# Mutating a minibinder against HpxZ

The target is the oxalurate catabolism protein HpxZ from Gammaproteobacteria.

Target sequence: MQVNQADAWASLNQAFERYEAALVSNDLAVLDELFWQSPHTVRYGPTEHLYGTQQIQVFRQQRPSTGLQRRICERSLTSFGTDAAVAHMVFHRDGVQRAGRQTQTWMRLDGQWRIVSAHVSWGDL

Starting binder sequence: NNFFKYIVLILVKGSEPAKKKVLKLLEEMAEDNGEDAQELVEIYLDYLNQLEENGGEFDEELYEQFVQQMEKQSKKFPDSVEDAKDKILAFFMD

Modelled complex:
Amino acid sequence: MQVNQADAWASLNQAFERYEAALVSNDLAVLDELFWQSPHTVRYGPTEHLYGTQQIQVFRQQRPSTGLQRRICERSLTSFGTDAAVAHMVFHRDGVQRAGRQTQTWMRLDGQWRIVSAHVSWGDL
Amino acid sequence: NNFFKYIVLILVKGSEPAKKKVLKLLEEMAEDNGEDAQELVEIYLDYLNQLEENGGEFDEELYEQFVQQMEKQSKKFPDSVEDAKDKILAFFMD
């Protein structure tokens, strides 16, 4: 299994950037497309455990449609073969002293990268 | 620094369930900290009523009054405020 094959990594990076753009614009259709549409998809946030696509969709529908801008300070994208990857990031928001941290597990399913698991937590400064 | 901005974003741009979640978090803080924290619930509800009377539109003067009142009362129980802040800000983490 080759780590960070050039074409796999490039397509992963494109999917990651597309997710980030959709987040900050609250493009729910693109966010939903990039998350694995399955009862097995999991997202853990600082205060929530979301199991399956429907709970994740409800979470996004209930939050505000603005205020989602963030600045990624540190990022690590690692692909394993052609169809699996992990993304890590540290981010900040205006007016929030603590950094946020996120891990995303990506799988290439039917030729398309999808987030199958995500975990977001608070970090130290 | 000013987490009350995110409360206002929920009130102006959030769903009714999101507004109820904020109220529930403030009520839990009040139960943990007694009558002094109950003032935060009253300040939130008063602001929500004023916002509804103004058609739900953002008003800078009402916002500034809300923030001043919330900051003043929240200083009395800083640990509970930090806990509520994390829970409210979690809405914006994806």

All structures and binding outcomes described here are computer predictions, not measurements.

## 1. Mutant A90P

The A90P mutant is a poorer predicted binder than the starting design. Ala90, in binder helix 5, rests against target Pro46 and Thr47, whereas the mutant cannot be placed reliably on the target. Proline lacks a backbone amide hydrogen and probably distorts the helix. Alanine stays.

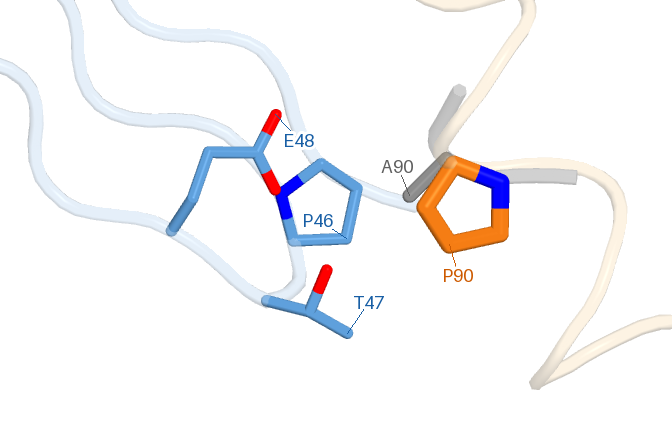
A90P beside target Pro46, Thr47 and Glu48, with the old side chain gray, the new one orange and target residues blue. These views use one predicted model apiece and draw its polar contacts as dashes; the description keeps to bonds found in a majority of the models.

## 2. Mutant K13D, D36E

Together, K13D and D36E are computed to be favorable. In binder helix 1, Asp13 keeps the lysine's contact with target Pro64 and adds hydrogen bonds to the backbone and side chain of target Ser65. Binder Leu9 also settles against Pro64. Position 36, in helix 3, makes no steady contact before or after, so K13D is the likelier cause, though it is not tested alone. This mutant becomes the best design so far.

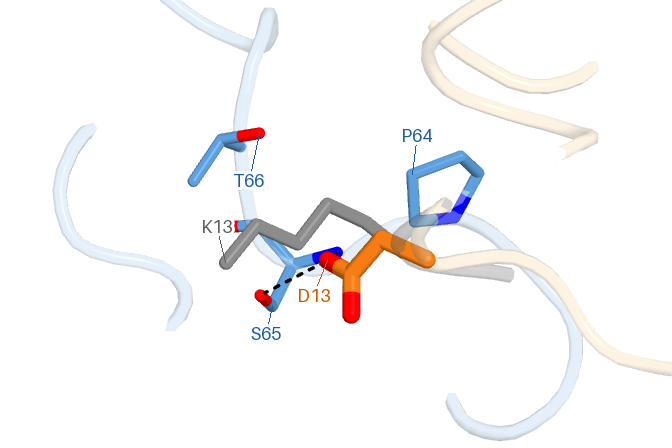
K13D beside target Pro64, Ser65 and Thr66.

## 3. Mutant I10R, A90S

With I10R and A90S, the modelled interface deteriorates sharply, and the pair is dropped. Binder Ile10, in helix 1, normally lies against target Pro64, and Ala90 against target Pro46 and Thr47. Both mutations put polar groups at packing sites, but with no dependable bound structure, this mutant cannot separate their effects.

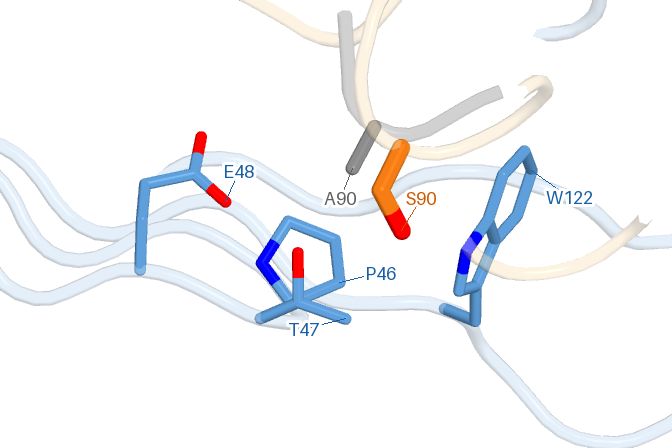
A90S with target Pro46, Thr47, Glu48 and Trp122.

## 4. Mutant D13L, F91L, F92S

The predicted effect of D13L, F91L and F92S is strongly negative, and no convincing binding mode remains. Leucine cannot reproduce the side-chain hydrogen bonds from binder Asp13 to target Ser65. Helix 5 also loses two aromatic rings: binder Phe91, which meets target Arg63, and Phe92, which covers target Pro64, Gly67 and Leu68. Any of these losses could matter, and none of the mutations is kept.

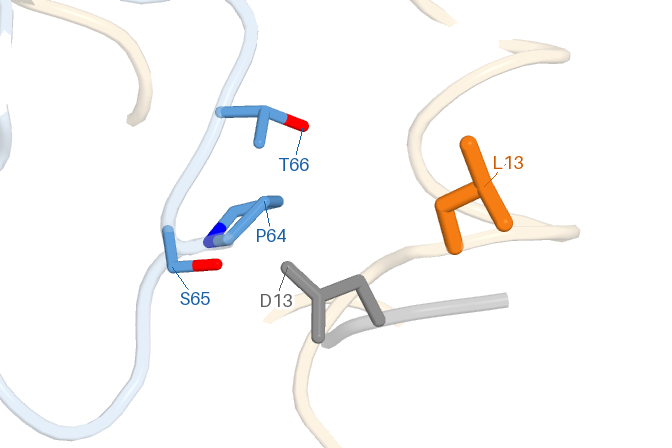
D13L, overlaid on the earlier design's pose, near target Pro64, Ser65 and Thr66.

## 5. Mutant D86L

D86L gives a better predicted binder. Asp86, in binder helix 5, forms a salt bridge with target Arg98 and touches target Trp122. Leucine packs against both, and its backbone hydrogen-bonds to Trp122. Nonpolar contact with the indole ring and the arginine's aliphatic stem seems to be worth more here than the charge pair.

Nearby, binder Asp94 trades a backbone hydrogen bond with target Tyr19 for one with Arg43 and stops packing against target Arg63, while binder Ala90 leaves target Thr47. Leu86 is carried forward.

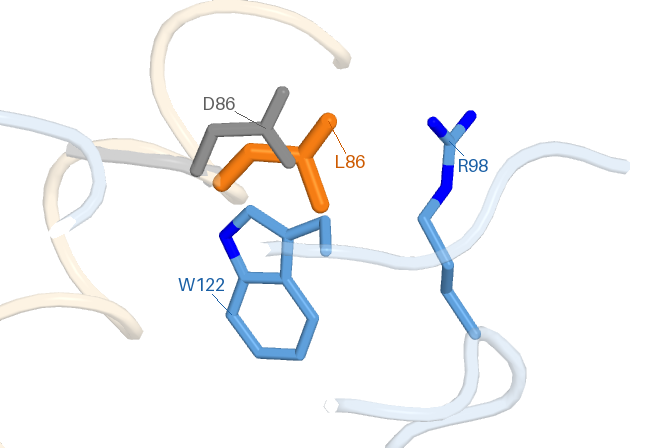
D86L beside target Arg98 and Trp122.

## 6. Mutant S15I, P17L, A90G

Combining S15I, P17L and A90G is computed to be highly unfavorable. In the best design so far, loop residue Ser15 hydrogen-bonds to the backbone of target Gln62, and Pro17 of helix 2 leans on the same residue. Isoleucine removes the hydroxyl, leucine releases the proline's backbone constraint, and glycine deletes the methyl group facing target Pro46. The mutant's placement is too uncertain to show which matters most, and all three are discarded.

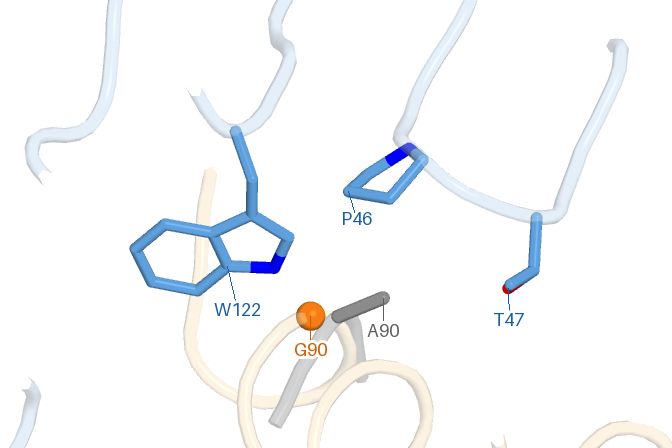
A90G with target Pro46, Thr47 and Trp122.

## 7. Mutant L9M, F92L

The mutant carrying L9M and F92L is a far poorer predicted binder and is set aside. Binder Leu9 and Phe92 converge on target Pro64, with the phenyl ring extending over target Gly67 and Leu68. Both replacements are hydrophobic, yet no trustworthy complex emerges, suggesting that shape matters at one or both positions.

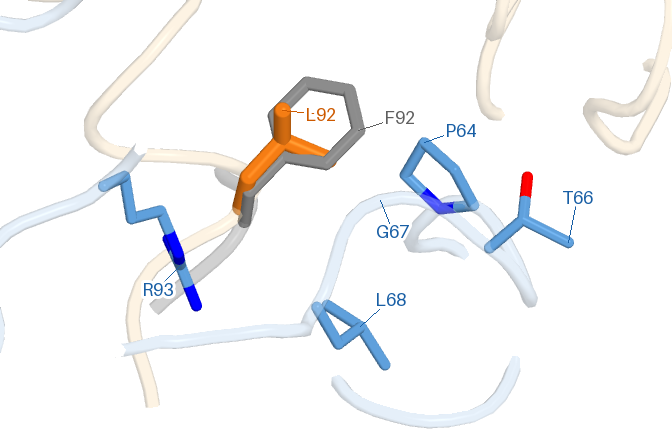
F92L with target Pro64, Gly67, Leu68 and Arg93.

## 8. Mutant L89K, M93S

L89K and M93S have a large negative predicted effect. Leu89, in binder helix 5, contacts target Val96 and Trp122, while Met93, in the binder's tail, nestles among target Pro46, Phe91, Val120 and Trp122. A charged lysine and a small, polar serine presumably suit this hydrophobic surface badly, although there is no reliable structure to apportion the loss. Neither is retained.

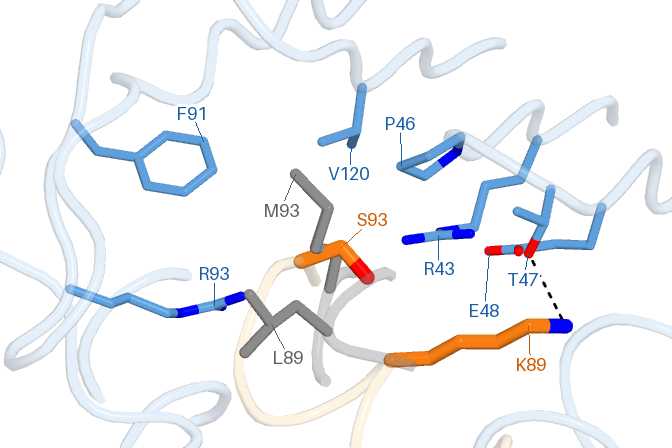
M93S and L89K near target Arg43, Pro46, Phe91 and Val120.

## 9. Mutant L86E, K87I

The modelled interface deteriorates greatly with L86E and K87I, leaving the binder's position unresolved. Glutamate returns a negative charge to the site by target Arg98 and Trp122, where leucine outperforms aspartate. Isoleucine puts a branched side chain where binder Lys87 lies along target Thr47. Either could be responsible, and Leu86 and Lys87 remain.

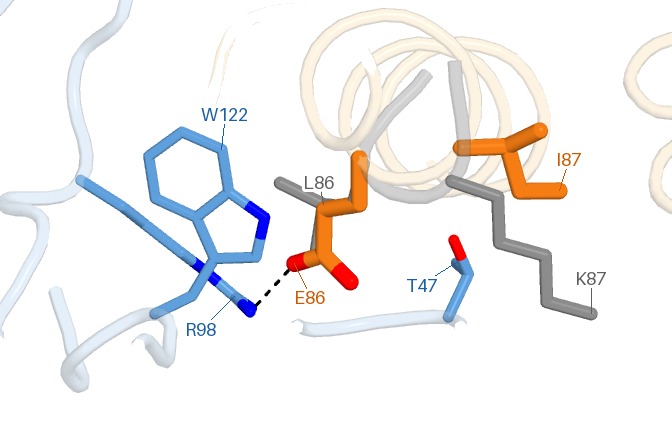
L86E and K87I with target Thr47, Arg98 and Trp122.

## 10. Mutant D94E

D94E, at the binder's C terminus, is computed to be unfavorable. Like aspartate, glutamate hydrogen-bonds to target Tyr19, touches Leu23 and forms salt bridges with Arg60 and Arg63. It adds packing against Tyr19, but its backbone hydrogen bond moves from target Arg43 to Gln102. The extra methylene may shift the terminus into a less comfortable position. Aspartate is kept.

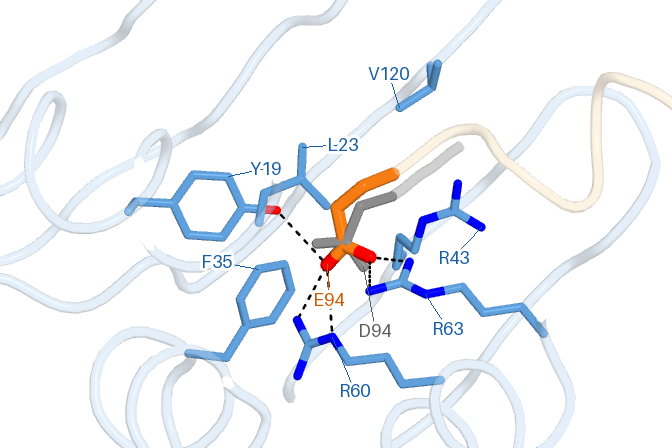
D94E among target Tyr19, Leu23, Arg43, Arg60 and Arg63.

## 11. Mutant Y6R

Y6R yields a much poorer predicted binder. Tyr6, in binder helix 1, packs against target Val96 and hydrogen-bonds to the backbone of target Asp94. Arginine instead reaches the backbone of target Gly67 and sits close to target Arg93. Lost packing and charge repulsion probably explain the result, even though binder Asn2 takes up a bond to the backbone of target Asp94. Tyrosine stays.

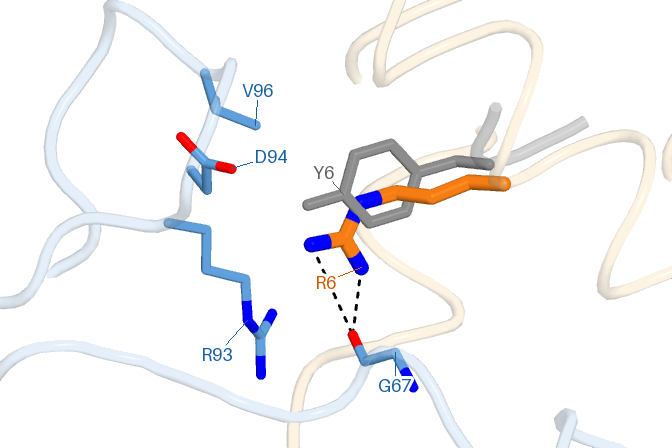
Y6R with target Gly67, Arg93, Asp94 and Val96.

## 12. Mutant D94Q

For D94Q, the predicted effect is severely negative, and no credible bound arrangement is found. A neutral amide cannot replace the salt bridges from the side chain of binder Asp94 to target Arg60 and Arg63. Since the similarly sized glutamate costs less, charge appears to matter more than length. The mutation is rejected.

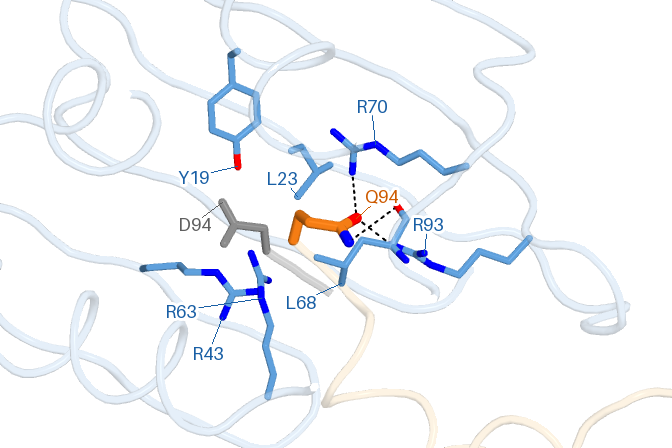
D94Q among target Tyr19, Leu23, Arg43 and Arg63.

## 13. Mutant L9E

With L9E, the modelled interface deteriorates. Binder residue 9 touches target Pro64 as either leucine or glutamate, so the contacts alone do not explain the difference. One possibility is the cost of partly desolvating a carboxylate against the nonpolar proline ring. Leu9 is retained.

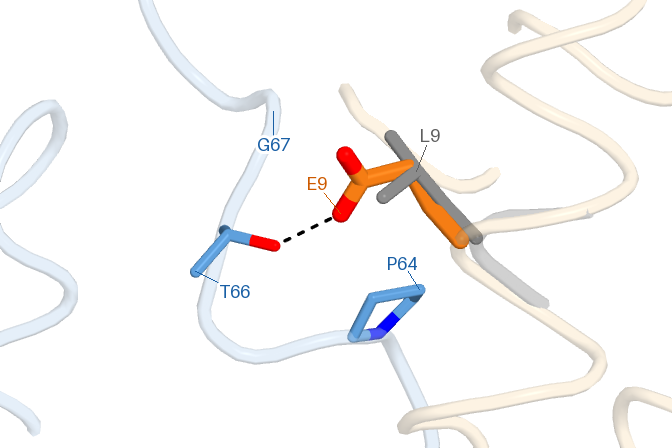
L9E beside target Pro64, Thr66 and Gly67.

## 14. Mutant A90S

On its own, A90S has a positive predicted effect and joins the best design so far. Binder Ser90 is small enough to preserve the contact with target Pro46, and its hydroxyl adds a hydrogen bond to target Trp122. This points to I10R as the likely problem in mutant 3, although that mutant also lacks Leu86.

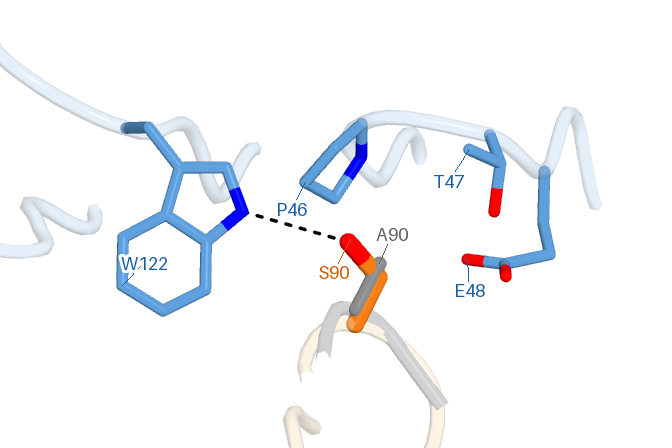
A90S beside target Pro46, Thr47, Glu48 and Trp122.

## 15. Mutant F3P

F3P is computed to be unfavorable and is not adopted. Phe3, in binder helix 1, only grazes target Gly95, and proline makes no lasting contact. Farther away, binder Leu9 and Asp13 lose their packing against target Pro64, and Ser90 loses its bond to target Trp122. Proline may disturb the start of the helix and so alter how the binder sits.

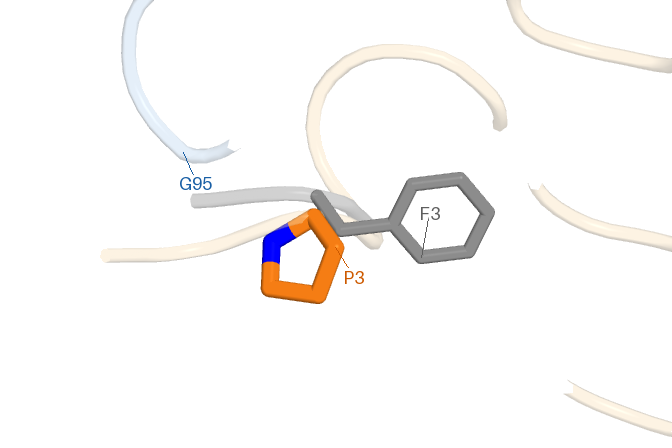
F3P near target Gly95.

## 16. Mutant Q73L, D79G, L89I

With Q73L, D79G and L89I, the modelled interface improves, and all three are kept. Binder positions 73, in helix 4, and 79, in helix 5, have no steady target contact before or after. Ile89 meets target Val96 and Trp122 as leucine does, while binder Ser90 switches its hydrogen bond from target Trp122 to Thr47. Helix 5 may fit better, but the contacts neither clearly explain the gain nor single out one mutation.

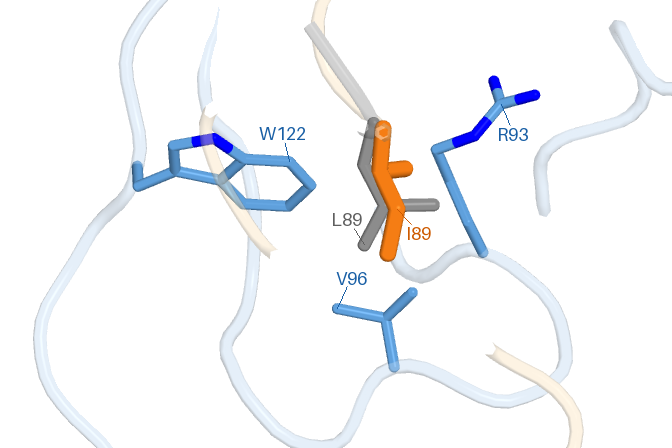
L89I with target Arg93, Val96 and Trp122.

## What the predictions favor against HpxZ

Mutant 16 is the best design overall and a far better predicted binder than the start, with a confidently modelled interface. It carries K13D, D36E, Q73L, D79G, D86L, L89I and A90S.

Final binder sequence: NNFFKYIVLILVDGSEPAKKKVLKLLEEMAEDNGEEAQELVEIYLDYLNQLEENGGEFDEELYEQFVQQMEKLSKKFPGSVEDAKLKIISFFMD

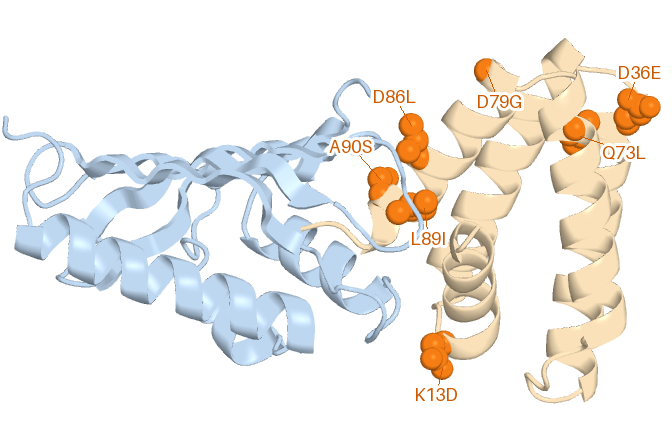
The final complex, with the target pale blue, the binder pale orange and side chains that differ from the start as orange spheres.

The predictions favor an acidic residue at binder position 94, paired with target Arg60 and Arg63, with aspartate preferred to glutamate. Around target Trp122, they favor hydrophobic binder side chains: Leu86, Ile89 and Met93. Binder position 90 suits a small hydrogen-bonding residue such as serine.

Target Pro64 is best served, among the variants tried, by the nonpolar binder residues Leu9, Ile10 and Phe92. Binder Tyr6 bonds to the backbone of target Asp94, while Ser15 and Pro17 engage target Gln62. The evidence for binder positions 10, 15, 17, 89, 92 and 93 comes only from combined mutations and is less certain. Binder Asp13 and Phe91 have no steady contacts in the final model.

The predictions disfavor neutralizing binder residue 94, putting proline at helical positions 3 or 90, placing a positive charge near target Arg93, and replacing the binder's nonpolar contacts around target Pro64 and Trp122 with charged side chains.